# Designing a minibinder against ubiquitin-conjugating enzyme E2 2

The target is ubiquitin-conjugating enzyme E2 2 from Pezizomycotina fungi, a member of the family that carries activated ubiquitin for transfer to other proteins.

Target sequence: MSSSQSPASRRLLQELKKHDSSVSAQYMEELGPVSDDDILHWSCILLGPQGTAYEGCRWKIDIQIPETYPQQPPVLTFKTPVLHPNVHDKTGEICLDLLRGTAWSPLYTIEKTVEAVSHLLSEPEITSPLNVDAANVLRAGDQVGYESLVRIWGVMFAGKPPTLGRF

The starting binder is a 68-residue design with two helices joined by a loop.

Starting sequence: EEEEGEEEEEEEEEEEEYKALESFAKLLEKQIDWLIKNNYYNTEITKEILDTLKHRLKIVKKKMAKLR

Modelled complex:
């Protein structure tokens, strides 16, 4: 039988039915399956957290969901370039404890994981980075320089309006 | 003895700061080079971005010079 009949598929259809885009609007847009044929491949548009240098940015997030979901977490990847210590600069891989360790819970939803990525943008973890260059800007203590680079990447890659904030 | 330990720790912190600043300067130079090579669109916005990167690079290099 097809994967649409699996426990993962049933759980994901329930999540999709319960997803309220108006409640999640501060974090994301367009959360859902990429196509009708594959419930295990989702995407969304992650919105830059307000009050940060990421504000006004929009990134495409690819969401690959294992057949063992929700016992195993999804894998989320930035498809739009972002400058962040915990996002790999070439692959878009995201290092987030909720998705990789004992902190995962089958009670978490796809929506929760996207929300967690939004929080990660606001609170980078620099002791074990995937992007050492980005982490080193923060280690140098130049918050203004870090935010300038983030804003510039937003304008170049993530649809951030020009002159929305200072570079 | 404790004074010696503090002095060595302070030197290690300055070396780590210098390395972080050096990495940051390299990233800024890479971004500047990318913009110049991709002179796709020579607009007022592109000029502002380039000027900002050059300004940050100047500041970073000044900090590095103070640590030497």
């Amino acid at each position: 039988m097809s994967s649409s009949q699996s426990p993962a598929s049933r759980r994901l259809l329930q999540e999709l039915k319960k997803h309220d885009s108006s409640v999640s609007a501060q974090y994301m847009e367009e959360l859902g399956p990429v196509s009708d044929d594959d419930i295990l491949h989702w995407s969304c548009i992650l919105l830059g957290p307000q009050g940060t240098a990421y504000e006004g940015c929009r990134w495409k997030i690819d969401i690959q969901i294992p057949e063992t979901y929700p016992q195993q977490p999804p894998v989320l990847t930035f498809k739009t370039p972002v400058l962040h210590p915990n996002v790999h600069d070439k692959t878009g891989e995201i290092c987030l404890d909720l998705l990789r360790g004992t902190a995962w819970s089958p009670l978490y939803t796809i929506e929760k994981t996207v929300e967690a990525v939004s929080h990660l943008l606001s609170e980078p973890e620099i002791t074990s980075p995937l992007n050492v260059d980005a982490a080193n800007v923060l280690r140098a203590g130049d918050q203004v320089g870090y935010e300038s680079l983030v804003r510039i990447w937003g304008v170049m890659f993530a649809g951030k309006p020009p002159t929305l904030g200072r570079f | 003895e404790e004074e010696e330990g503090e002095e060595e720790e302070e030197e290690e912190e300055e070396e780590e700061e210098y390395k972080a600043l050096e990495s940051f300067a390299k990233l800024l130079e890479k971004q500047i080079d990318w913009l110049i090579k991709n002179n796709y669109y020579n607009t007022e916005i592109t000029k502002e971005i380039l000027d900002t990167l050059k300004h940050r690079l100047k500041i970073v290099k000044k900090k590095m010079a103070k640590l030497r």

The site lies at the target's C-terminal end. Its helices present hydrophobic side chains, including V137, L149, I152, W153 and M156, with polar D133, N136 and D142 toward one end. A tail running from P162 to F167 completes the surface. Every residue numbered above 68 here is the target's, and the rest are the binder's.

Structures and binding changes alike come from a computer model's assessment of each interface, not from measurement. Each variant is built on the best design so far, the baseline, and compared with it.

1. S23P weakens predicted binding. In the baseline, S23 on the binder's first helix hydrogen-bonds to target D133 and N136, whereas the variant cannot be placed with confidence. Proline has no hydroxyl and interrupts helical backbone hydrogen bonding, and either could account for the loss.

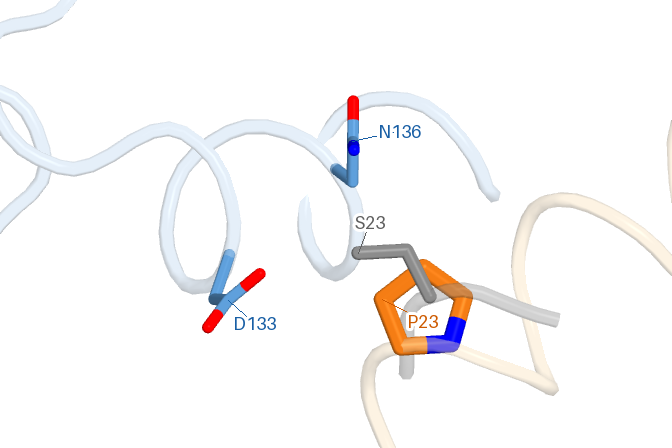
S23P beside target D133 and N136, with the old side chain in gray, the new one in orange and target residues in blue. These views use one predicted model apiece and draw its polar contacts as dashes; some don't hold up in repeat predictions, and the text doesn't count them.

2. F24N/L27I is disfavored by the calculation. F24 lies against target V137, D142, G145 and L149, and L27, a turn further along, against D133 and L149. No reliable binding mode emerges for the pair. Both asparagine and the beta-branched isoleucine are poorer helix formers than the residues they replace, but their effects cannot be separated.

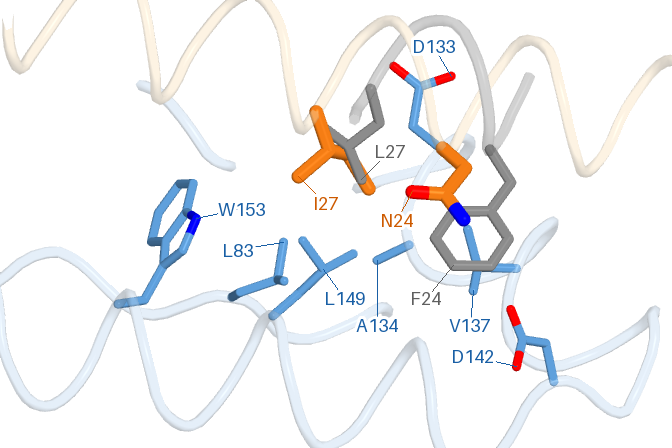
F24N/L27I among target L83, D133, A134, V137, D142, L149 and W153.

3. With Q31E/I49L, computed binding goes down. Q31 hydrogen-bonds to target W153, while I49 on the second helix rests on I152 and F167. The variant's position is uncertain. A charge beside a hydrophobic patch may be costly, or leucine may fit less well, and either substitution could be responsible.

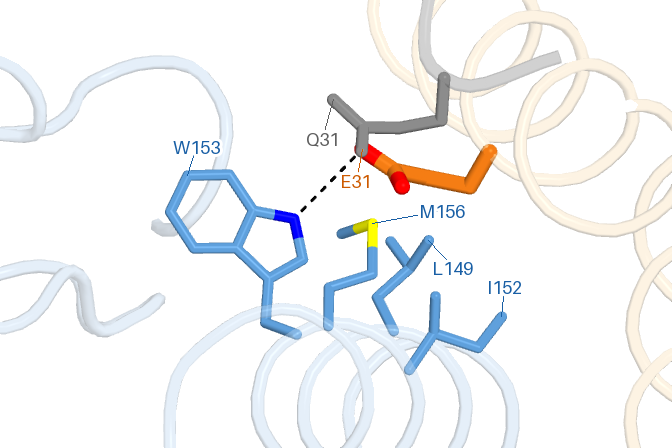
Q31E with target L149, I152, W153 and M156.

4. I45F ranks lower. I45, early in the second helix, touches P162 in the target's tail. Phenylalanine keeps the position hydrophobic, yet the model finds no convincing arrangement, perhaps because a rigid ring is hard to accommodate against the tail.

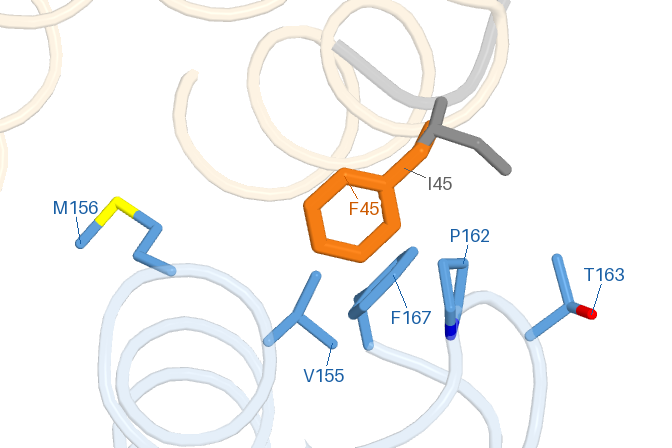
I45F laid onto the baseline pose, near target V155, M156, P162, T163 and F167.

5. The predicted effect of E48K is negative. E48 lies against target F167, and after the charge reversal the docking becomes uncertain. Lysine could offer similar aliphatic packing, so that contact alone does not explain the result.

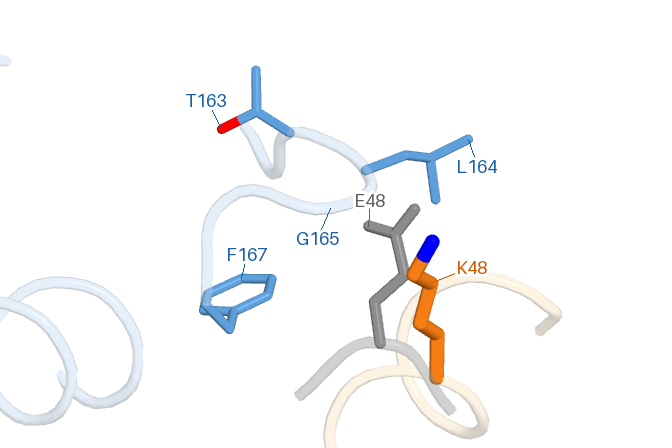
E48K alongside target T163, L164, G165 and F167.

6. For I49M, predicted binding is stronger. Methionine keeps isoleucine's contacts with target I152 and F167 and also reaches V155. Elsewhere, Q31 gains contact with L149, E44 with L164, and I45 with F167. A longer, flexible side chain appears to fit better between the target's helix and tail, and M49 enters the baseline.

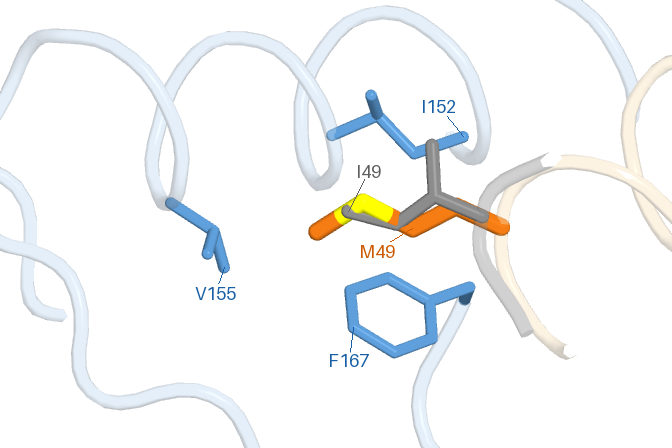
I49M with target I152, V155 and F167.

7. I45Y/M49D ranks far lower. Baseline I45 contacts target P162, L164 and F167, next to the hydrophobic patch covered by M49, and the variant has no dependable pose. Burying aspartate there should be expensive, while tyrosine resembles the ring already disfavored at 45. Both may contribute.

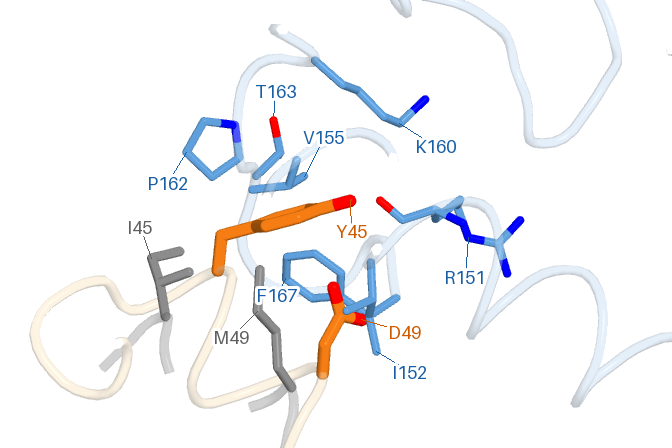
I45Y/M49D overlaid on the baseline pose, with target R151, I152, V155, K160, P162, T163 and F167.

8. E17L/W34E is favored by the calculation. E17 had no persistent target contact, but leucine reaches A140, extending the hydrophobic face of the first helix. Glutamate at 34 gives up tryptophan's packing on target M156 and F157, so that ring is evidently dispensable in this combination. The new leucine contact is a plausible but unisolated source of the gain, and both substitutions are carried forward.

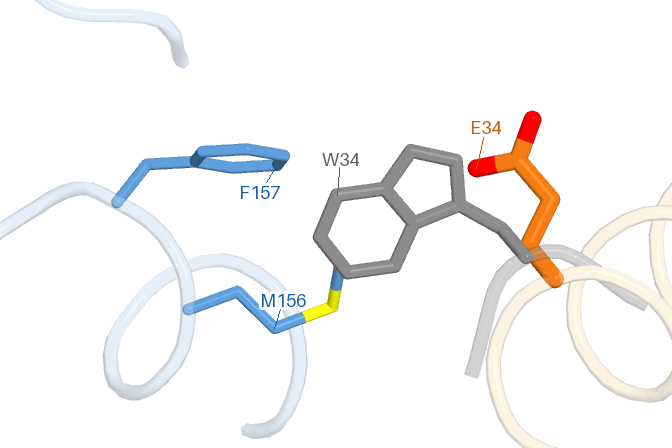
W34E next to target M156 and F157.

9. R56H lowers computed binding. Both side chains touch target V144 and G145, but arginine's salt bridge to D142 becomes a hydrogen bond, and binder A20 loses contact with A140. Histidine is shorter and mostly neutral, which suggests that reach and positive charge matter here.

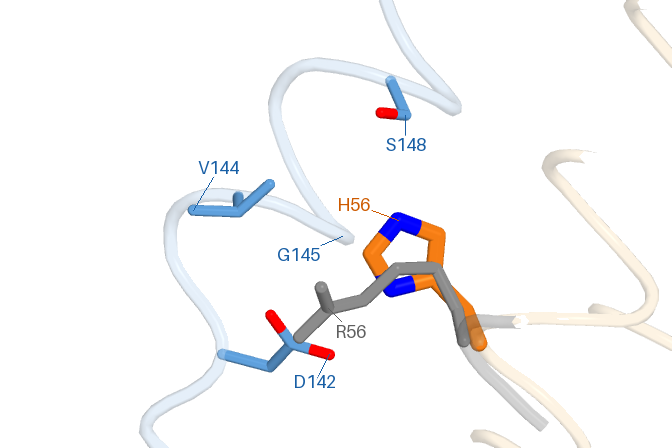
R56H with target D142, V144, G145 and S148.

10. K30R has a positive predicted effect. Lysine made no lasting contact with the target, whereas arginine forms a salt bridge with D133. Since the charge is unchanged, the advantage probably lies in the guanidinium group's reach and hydrogen-bonding geometry. R30 joins the baseline.

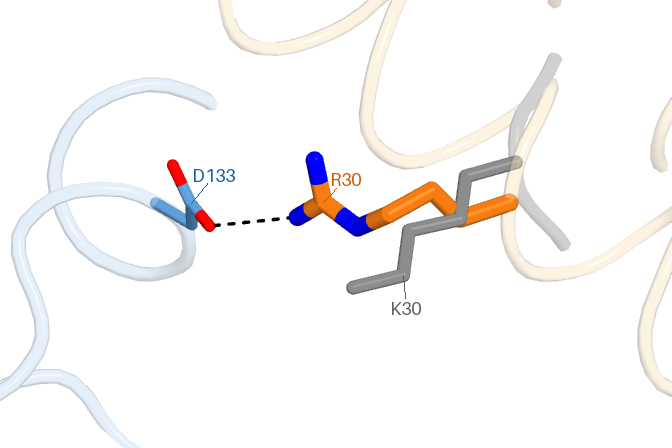
K30R and target D133.

11. With E34H, predicted binding is much weaker. In the current baseline E34 does touch target M156, while the histidine variant cannot be docked reliably. Tryptophan occupied this position earlier, so bulk alone is an unlikely cause, and the contacts offer no clear explanation.

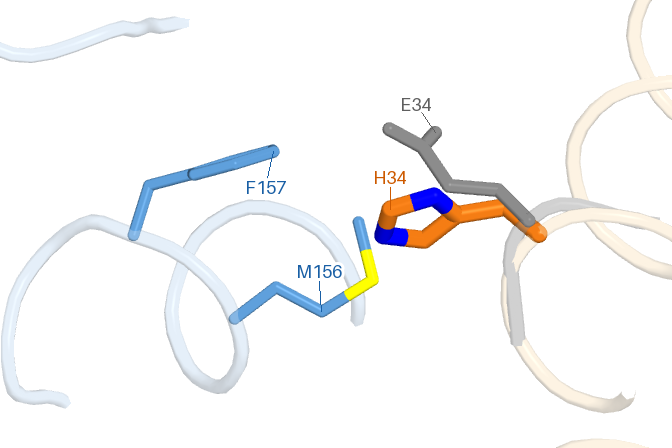
E34H near target M156 and F157.

12. S23L/L35Y is strongly disfavored by the calculation. Leucine cannot make serine's side-chain hydrogen bonds to target D133 and N136, and tyrosine puts a larger ring where L35 meets M156. The resulting pose is uncertain. Losing the hydroxyl at 23 is a feature shared with S23P, though L35Y may also matter.

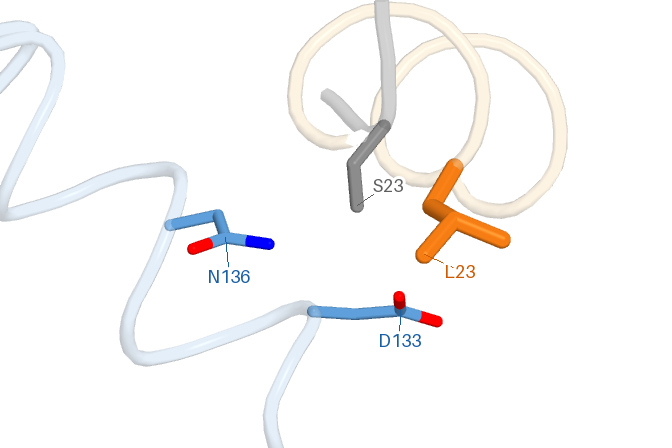
S23L beside target D133 and N136.

13. Computed binding drops sharply with A20R/T52W. A20 sits against target N136, R139 and A140, and T52 against F167. Both replacements are much larger, and the model no longer settles on a binding mode. Crowding at either position is plausible, as is repulsion between R20 and target R139.

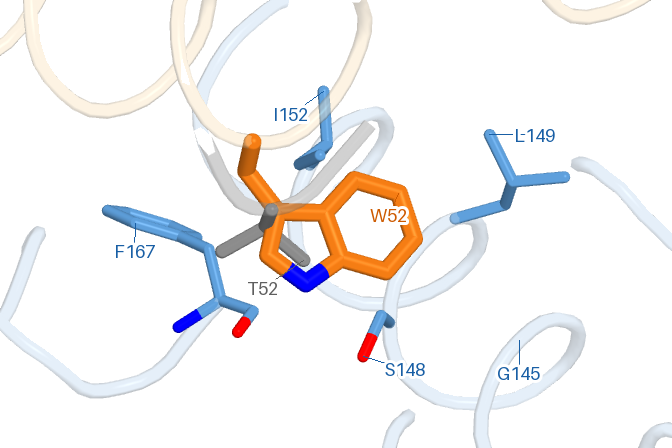
T52W among target G145, S148, L149, I152 and F167.

14. F24T/Y41W ranks higher. Threonine keeps contact with target V137, relinquishes D142, G145 and L149, and hydrogen-bonds to the backbone of N136. In the binder's loop, tryptophan retains tyrosine's packing on V155 and M156 but loses its hydrogen bond to the M156 backbone. Either substitution could drive the gain, and both are kept. Position 24 evidently need not be aromatic, so losing that ring is an insufficient explanation for variant 2.

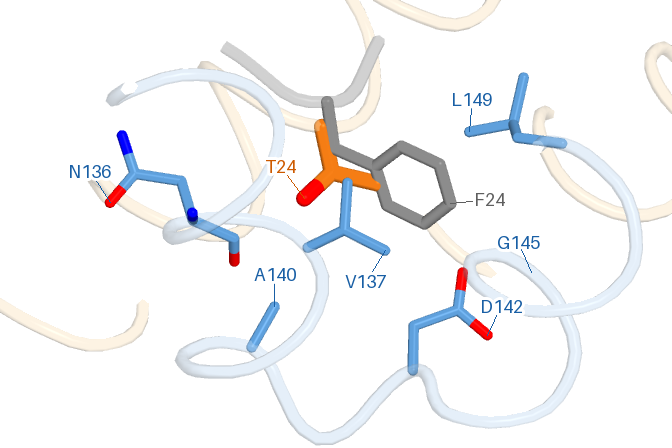
F24T with target N136, V137, A140, D142, G145 and L149.

15. The predicted effect of A20H/R56H is strongly negative. H20 leaves target N136 and R139, packs against V137, A140 and D142, and hydrogen-bonds to D142, while H56 has no stable target contact. L17 and L21 lose A140, T24 loses its bond to N136, and R30 gains a salt bridge to target D89. The binder appears to have shifted.

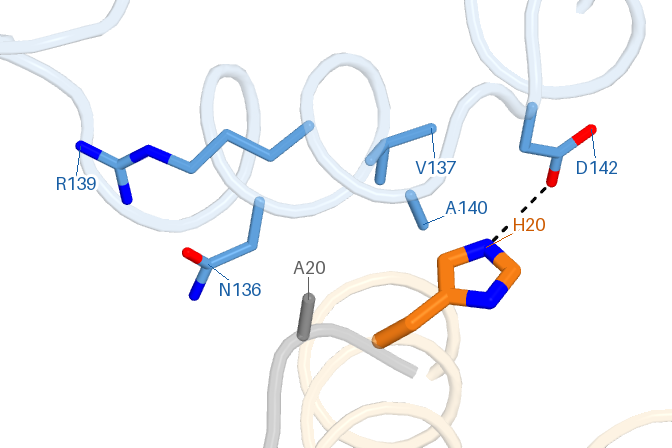
A20H with target N136, V137, R139, A140 and D142.

16. Q31M makes predicted binding much weaker. Methionine keeps contact with target L149 and packs on I152, W153 and M156, but glutamine's hydrogen bond to W153 is gone. Further along, L17 loses A140 and A20 loses N136 and R139, while S23 packs on D133 and R30 pairs with D89. The extra hydrophobic contact seems to come at the expense of the first helix's alignment.

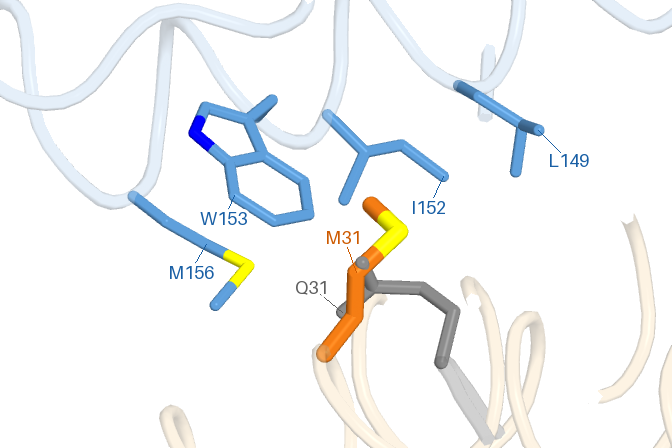
Q31M against target L149, I152, W153 and M156.

17. A20H alone ranks far lower. Histidine again trades target N136 and R139 for V137 and D142, and L17, L21 and T24 suffer the same losses as in variant 15. Gains by S23 on D133, R30 on D89 and Q31 on the L149 backbone do not compensate. A20H is thus sufficient for a large penalty without R56H, probably because only a small residue lets the helix sit close here.

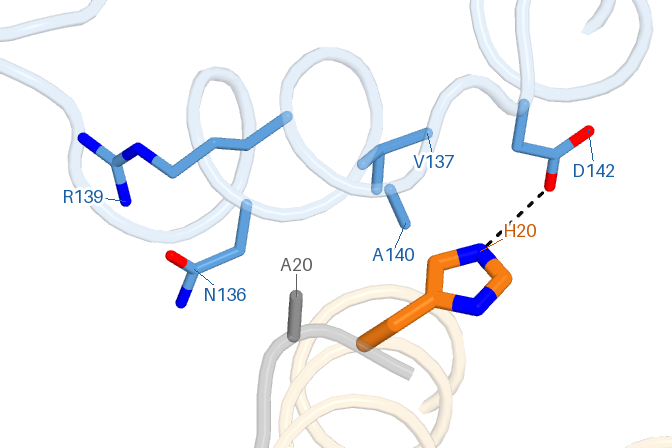
The single substitution A20H near target N136, V137, R139, A140 and D142.

18. E10K leaves computed binding essentially unchanged. Neither side chain at this early position in the first helix makes sustained contact with the target, consistent with the charge reversal mattering little. The baseline keeps E10.

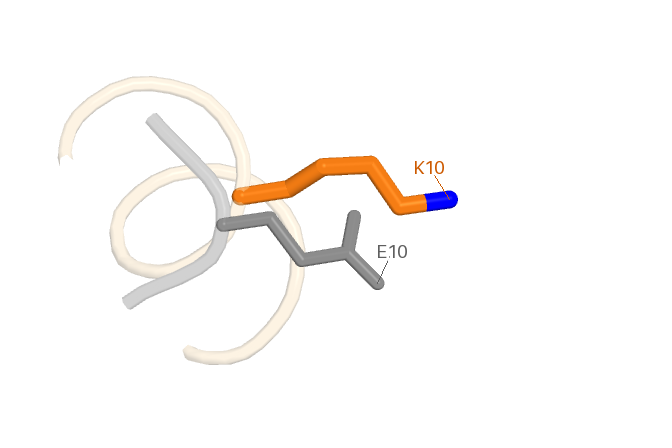
E10K, with no target residue close enough to be drawn.

The best design overall is variant 14, carrying E17L/F24T/K30R/W34E/Y41W/I49M. It ranks far higher than the starting binder, and its interface is predicted with confidence.

Final sequence: EEEEGEEEEEEEEEEELYKALESTAKLLERQIDELIKNNYWNTEITKEMLDTLKHRLKIVKKKMAKLR

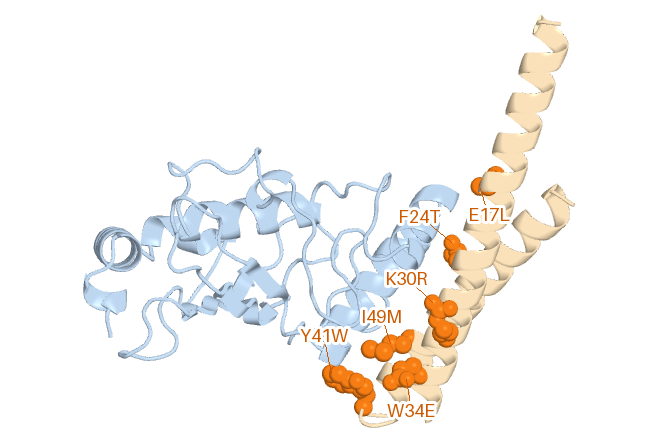
The final complex, with the target in pale blue, the binder in pale orange and side chains that differ from the start as orange spheres.

Against this target, the predictions favor hydrophobic packing held in register by specific polar contacts. On the first helix, they favor a small A20 flanked by L17 and L21 at target A140, hydrogen-bonding S23 and T24 at D133 and N136, and Q31 at W153. Arginines at 30 and 56 suit target D133 and D142. The hydrophobic surface is covered by L27, L28 and L53 at L149, L35 and W41 at M156, and a flexible M49 at I152, V155 and F167, while I45, E48 and T52 meet the tail. Of the retained substitutions, only I49M and K30R have individual support, since the others arrived in pairs.

The predictions argue against bulk at 20, losing the hydroxyl at 23, methionine at 31, histidine at 34 or 56, aromatic rings at 45, lysine at 48 and, less directly, aspartate at 49. Added contacts are not sufficient in themselves: the modelled interface fares poorly when they come with the loss of neighboring ones.